Interviewer: What surface does this nanobody cover on its target, a glycosyltransferase from Pseudomonadota?

The target sequence is: MVFPADGHIAVFTKPPVPGLVKTRLVAALGAHGAAAMHEHLLVRTLRTVTGTGASASLWIAGDTADAALRACTDEFALPVHRQTGDDLGQRMAAALRASLGTYRRVLLIGSDCPVLTTAHLHEAADRLDHDTPAVFIPAEDGGYVLVGVFATPDEHLATLLHAAFHDIPWSTAHVMRITRERLAAARVHWAELPPLWDIDRPEDLTRLRDTLR

The starting binder is: EVQLVESGGGLVQPGGSLRLSCAASGRTDGILAMAWFRQAPGQEREFVAGILIVYGLKLYADSVRGRFTNSRDNSKNTLYLQMNSLRAEDTAVYYCAAGRLENFDRWFSPSTWDYWGQGTLVTVSS

The two are predicted to dock like this:
Amino acid sequence: MVFPADGHIAVFTKPPVPGLVKTRLVAALGAHGAAAMHEHLLVRTLRTVTGTGASASLWIAGDTADAALRACTDEFALPVHRQTGDDLGQRMAAALRASLGTYRRVLLIGSDCPVLTTAHLHEAADRLDHDTPAVFIPAEDGGYVLVGVFATPDEHLATLLHAAFHDIPWSTAHVMRITRERLAAARVHWAELPPLWDIDRPEDLTRLRDTLR
Amino acid sequence: EVQLVESGGGLVQPGGSLRLSCAASGRTDGILAMAWFRQAPGQEREFVAGILIVYGLKLYADSVRGRFTNSRDNSKNTLYLQMNSLRAEDTAVYYCAAGRLENFDRWFSPSTWDYWGQGTLVTVSS
Repeated sequence: MVFPADGHIAVFTKPPVPGLVKTRLVAALGAHGAAAMHEHLLVRTLRTVTGTGASASLWIAGDTADAALRACTDEFALPVHRQTGDDLGQRMAAALRASLGTYRRVLLIGSDCPVLTTAHLHEAADRLDHDTPAVFIPAEDGGYVLVGVFATPDEHLATLLHAAFHDIPWSTAHVMRITRERLAAARVHWAELPPLWDIDRPEDLTRLRDTLR
Repeated sequence: EVQLVESGGGLVQPGGSLRLSCAASGRTDGILAMAWFRQAPGQEREFVAGILIVYGLKLYADSVRGRFTNSRDNSKNTLYLQMNSLRAEDTAVYYCAAGRLENFDRWFSPSTWDYWGQGTLVTVSS
């Protein structure tokens, strides 16, 4: 499979600061271990992304010059941007709109999914076209691990981005359900791939261990 | 019993590189983590780098982050430490440690590690 030449993958993450990332894992791994898990998943994600051969970029919530972030991301030689916006929806919409100025197919992913593959990225990009301008990979916790957007005329793009990202209750189990409702109400077509899962809670560590066997 | 054997130490100029190895043998089935510590003259052993084996999760001391890379060859039960951009203050005896430590916050104390190698000397001098 070949990733579309007009495609781009934007990766959202934050610096791996002990005590500030993966806090639900602190009891099991300690603050330093939770940060190490965040960093591990980030590096794994960047290897998968660069393995597609696609154009890609990093979008940081926080200090883009953080030493631990740079130590684990510099080898990938990706453009680094600061996320801008008051909430996650605004930050995602801004990153997508900025990238769609150059690319027709933009995928936006987090860095928490250990089972995201190059095949998932290729299939998500392939689902995007003029008739189906949005794609999602839902997360089992009720959010999503990937959203993709196809470059559409400005009026249609503004409608899509508003429907997908405005006034969504981020960090709840209702995110994907409400997103589907908003897209349907706006008459925006979308595709979904089968759900994947993130590392967030201690039981996810057991699942990860079993997957690595 | 677990045996740990370090190798790869030596004399190197500032800015140079060395690669240390730690081969683990014996009953390694209970080992969850491996680490490098170092001890300069007159100092206590200090944590340098560690790995939680099952997940490949790594931790580095702030003084070496970005310069040292920890890695493990699972097929050989061998832990490696690639040391780049070496400085005079990196001069120390480097020790390999192994244990059952999943909580990384406990990794910094030498007393929490179950097994130790004999050490390999690294000297950074012009």

Designer: It covers a mostly helical patch. Binder CDR3 lies against target L29 to A36, a stretch rich in alanine and glycine. CDR2 reaches target A36, M37 and H40, and another helix bearing L205, L208 and R209. All structures and binding changes here are computed, not measured. Each trial builds on the best design so far, called the reference.

Interviewer: What does V54->L/F104->R do to the binder?

Designer: Computed binding goes down sharply. In the reference, binder V54 touches target R209, while F104 lies against target H32, G33 and A36. The variant has no reliable pose. Arginine's charge may suit that shallow patch poorly, but neither mutation is tested alone.

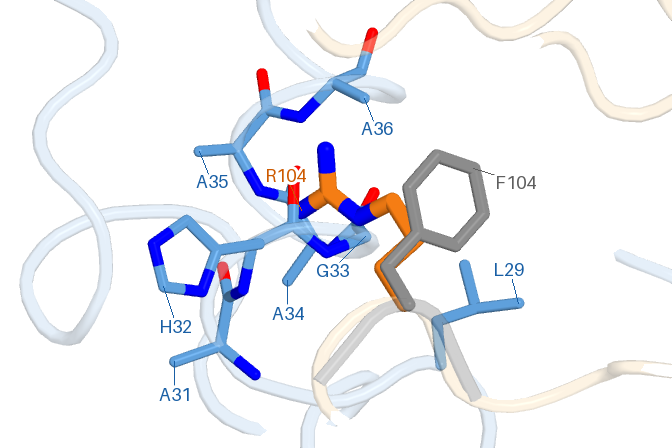
F104->R is overlaid on the reference pose near target L29, H32 and A36, with the old side chain gray, the new one orange and target residues blue. Each close-up shows one of several predicted models, with close polar atoms joined by dashes; the text follows the consensus of the predictions, so the two can differ.

Interviewer: And G56->A/N103->G/F104->L?

Designer: It comes out far behind in the prediction, with no dependable placement. Binder G56 ordinarily grazes target H40, and N103 rests on target L29. Removing one glycine and adding another could reshape both loops, while position 104 loses its ring.

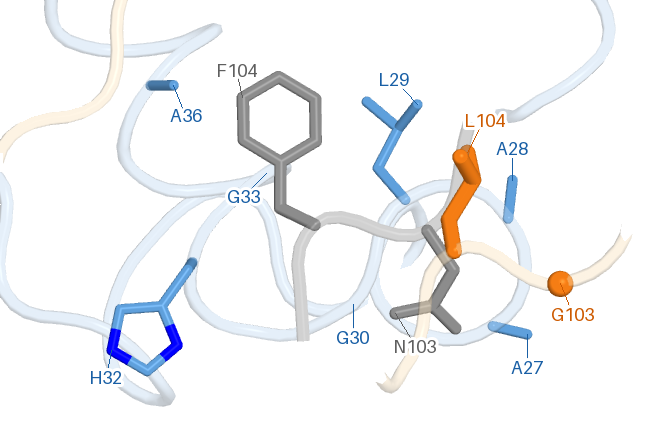
F104->L and N103->G are overlaid on the reference pose beside target L29, H32 and A36.

Interviewer: How about L59->I/E102->Y/D105->N?

Designer: Predicted binding is much weaker, and the pose is uncertain. In the reference, binder L59 touches target H32, E102 skims target A28 and L29, and D105 hydrogen-bonds to target H32 and the backbone of A31 and H32. Aspartate's charge suits the start of a helix, so neutral asparagine may serve less well.

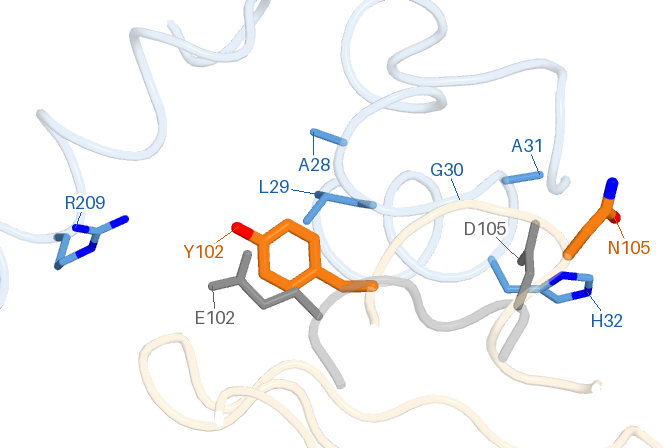
D105->N and E102->Y appear with target A31, H32 and R209.

Interviewer: What happens with Y55->H/L57->P/F108->S?

Designer: It is predicted to bind far more weakly. Binder Y55 touches target L205, L208 and R209, hydrogen-bonding to the arginine. Histidine keeps only the R209 packing and adds a backbone hydrogen bond with target H40. Binder P57 retains leucine's partners, but S108 leaves target H32, D105 loses target G30 and its bond to A31, and R65 loses target A71. A new salt bridge from binder E102 to target R209 apparently cannot compensate.

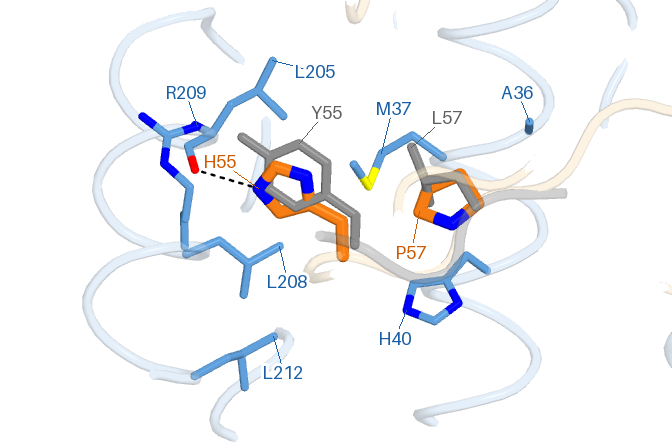
Y55->H and L57->P are shown with target M37, H40, L208 and R209.

Interviewer: And L57->N/K58->F/F108->Y?

Designer: Computed binding goes down steeply, and no clear pose emerges. Binder L57 normally sits on target A36, M37 and H40, with K58 brushing target A36 and F108 against target H32. Polar asparagine may be a poor substitute on that partly greasy surface.

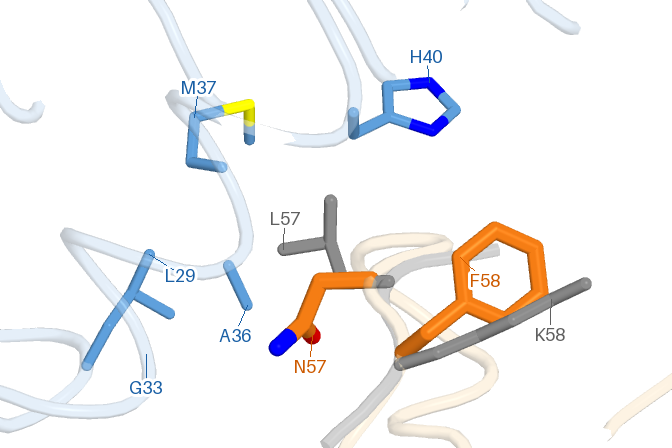
L57->N and K58->F are overlaid on the reference pose near target A36, M37 and H40.

Interviewer: What about V54->I/Y55->L?

Designer: It comes out ahead in the prediction and becomes the reference. Binder I54 still touches target R209. L55 keeps target L208 and R209, giving up L205 and the hydrogen bond. Binder E102 gains a salt bridge to target R209, while R65 loses target A71. The aliphatic pair may cradle the arginine's hydrocarbon stem, leaving its charged tip available.

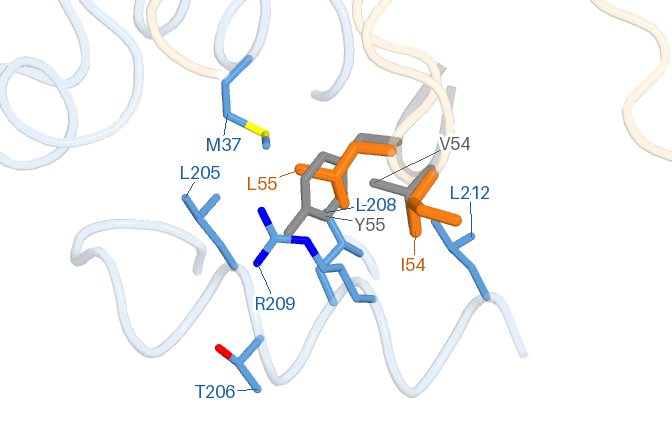
Y55->L and V54->I appear beside target L205, L208 and R209.

Interviewer: How does E102->L/N103->L fare?

Designer: Predicted binding is far weaker, without a trustworthy pose. Leucine cannot form binder E102's salt bridge, a plausible cost, though replacing N103 beside target L29 could also matter.

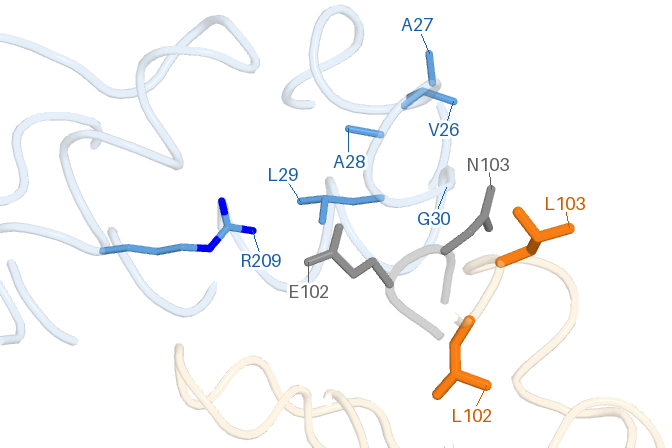
N103->L and E102->L are overlaid on the reference pose near target L29 and R209.

Interviewer: And L57->R/K58->A/F104->M?

Designer: That falls far behind in the prediction, and its placement is unresolved. Arginine puts a charge where binder L57 meets target M37. That may hurt, but this trial cannot separate it from the other mutations near target A36.

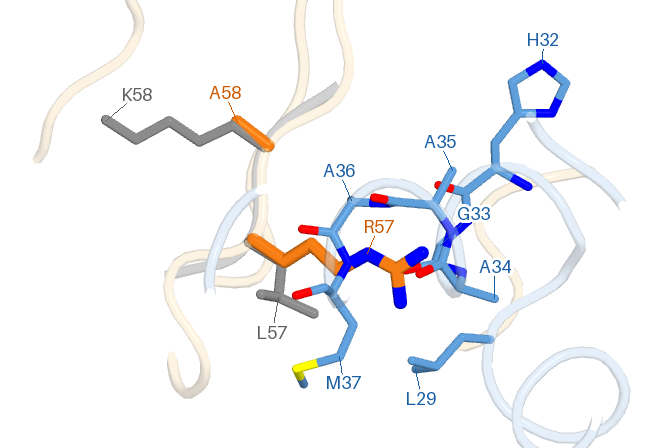
L57->R and K58->A are overlaid on the reference pose beside target A36 and M37.

Interviewer: What does L55->Q/L57->H do?

Designer: Computed binding goes down a long way, with no settled pose. Both binder leucines become more polar, which probably weakens their packing around target L208 and M37.

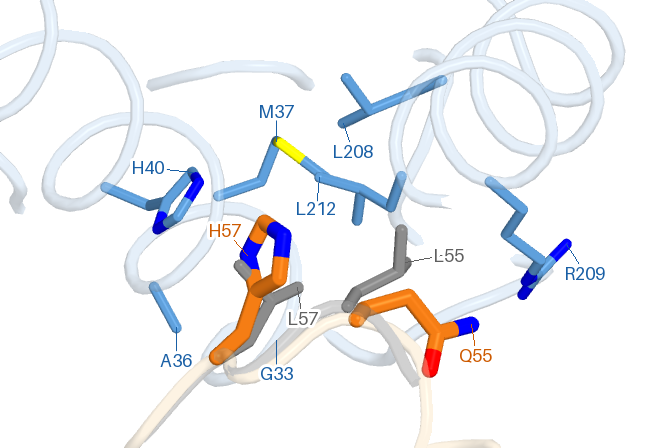
L57->H and L55->Q are overlaid on the reference pose near target M37, H40 and L208.

Interviewer: And E102->D/F104->V?

Designer: It is predicted to bind more weakly. Binder D102 loses the salt bridge and only grazes target A28 and L29. V104 preserves phenylalanine's backbone hydrogen bond to target L29 and its contact with H32 and G33, but misses A36. Both side chains may simply be too short.

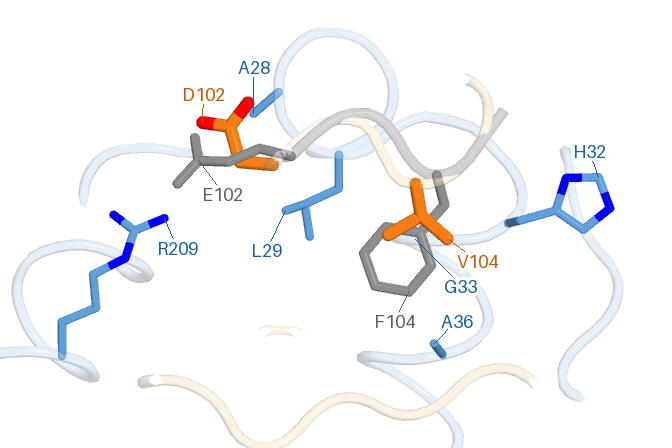
F104->V and E102->D are shown with target L29, A36 and R209.

Interviewer: What about F104->Y/F108->W?

Designer: Predicted binding is much weaker, and the binder cannot be placed reliably. Both original rings touch target H32, so larger ones might crowd it.

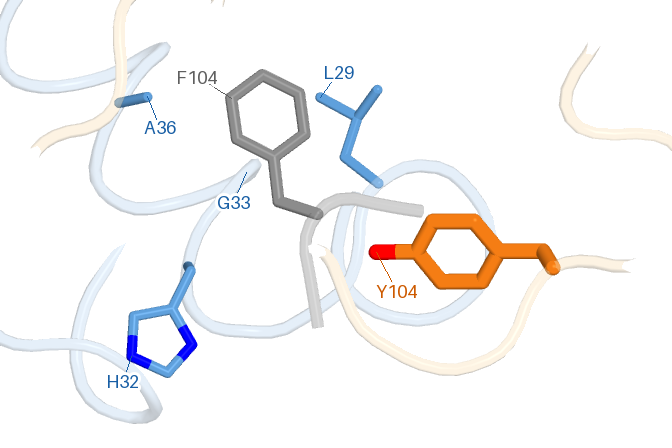
F104->Y is overlaid on the reference pose beside target H32, G33 and A36.

Interviewer: And L32->K/N103->Y/F104->M?

Designer: Computed binding goes up, making this the reference. Binder Y103 spreads from target L29 onto A27 and G30, M104 keeps phenylalanine's contacts, and D105 gains packing against target H32. Binder position 32, in CDR1, has no lasting contact before or after. Flexible methionine may follow the shallow surface well, but no single mutation can take the credit.

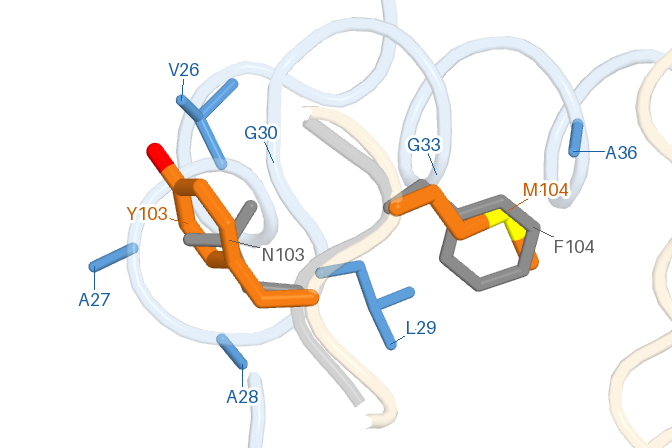
F104->M and N103->Y appear with target A27, L29, G30 and A36.

Interviewer: How does Y103->N/R106->L/W107->F compare?

Designer: It comes out far behind in the prediction. The binder adopts a different pose, where N103 has no stable contact, L106 brushes target A27 and A28, and F107 bonds backbone to backbone with target A28. Neither binder R106 nor W107 holds the target in the reference, so they may instead support the loop's shape.

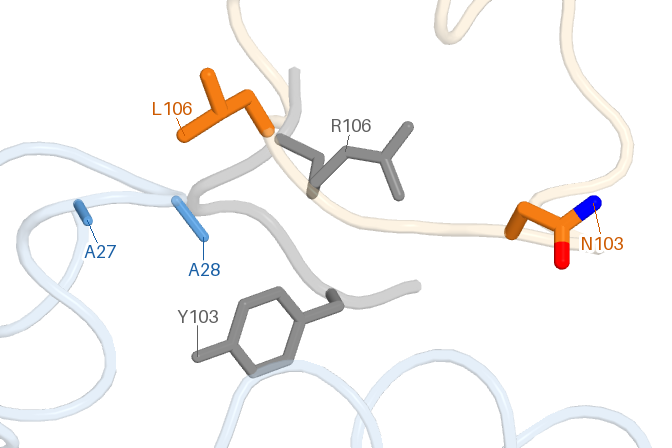
Y103->N and R106->L appear near target A27 and A28, with the old binder overlaid on the new pose.

Interviewer: And R100->Q/Y103->N?

Designer: Predicted binding is essentially unchanged, so the reference stays. Binder position 100 has no steady contact either way, N103 touches only target L29, and D105 loses its packing on target H32. Tyrosine's extra contacts therefore seem dispensable, unless Q100 offsets their loss.

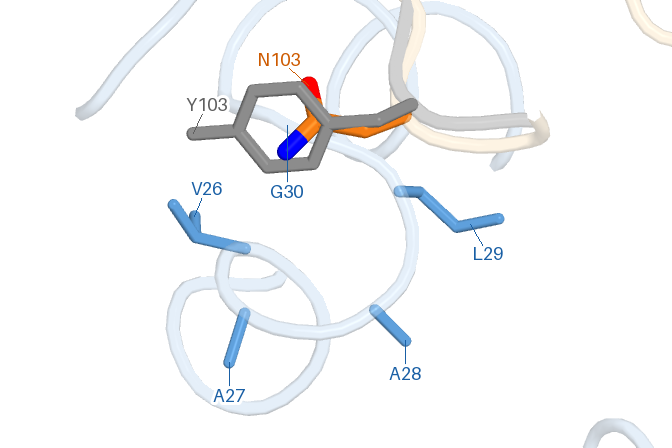
Y103->N is shown beside target A27, L29 and G30.

Interviewer: What about Y103->N/W107->F?

Designer: It is predicted to bind far more weakly, with no convincing pose. The contacts alone don't explain this. Since Y103->N is tolerated alongside R100->Q, suspicion falls on losing binder W107, which may brace CDR3.

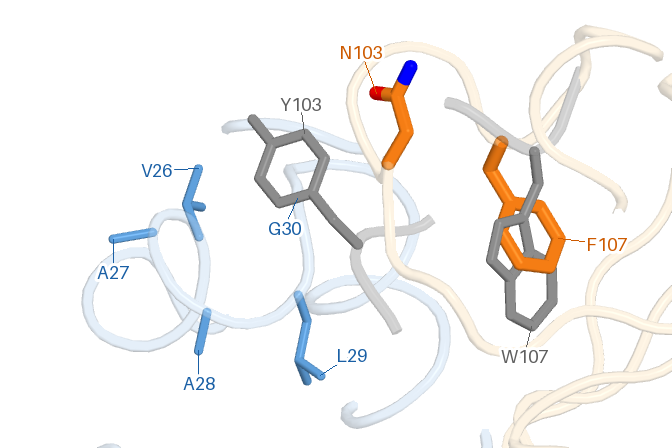
Y103->N and W107->F are overlaid on the reference pose near target A27, A28 and L29.

Interviewer: Which design is best overall?

Designer: The one carrying L32->K/V54->I/Y55->L/N103->Y/F104->M. It has a confidently modelled interface and is predicted to bind far more tightly than the start.

Its sequence is: EVQLVESGGGLVQPGGSLRLSCAASGRTDGIKAMAWFRQAPGQEREFVAGILIILGLKLYADSVRGRFTNSRDNSKNTLYLQMNSLRAEDTAVYYCAAGRLEYMDRWFSPSTWDYWGQGTLVTVSS

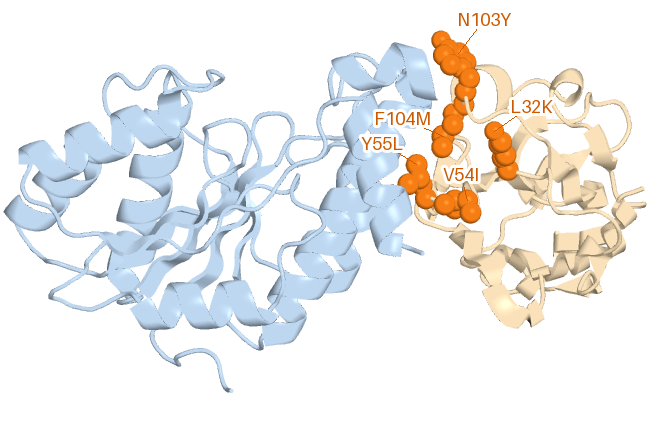
The whole complex shows the target in pale blue and the binder in pale orange, with side chains that differ from the start as orange spheres.

Interviewer: So what does this target want from a binder?

Designer: The predictions favor aliphatic side chains at binder 54 and 55 around target L208 and R209, and leucine at binder 57 against target A36, M37 and H40. They favor glutamate at binder 102, long enough to reach target R209, while the binder's framework R65 pairs with target E39.

At binder 104, methionine or phenylalanine spans target H32 to A36 while its backbone bonds to target L29. Binder D105 caps the nearby helix, binder L59 and F108 flank target H32, and binder 103 accepts tyrosine or asparagine.

Because the mutations come in groups, the cautions are inferences: avoid polar replacements at binder 55 and 57, short or charged side chains at 104, and disturbing D105, W107 or F108.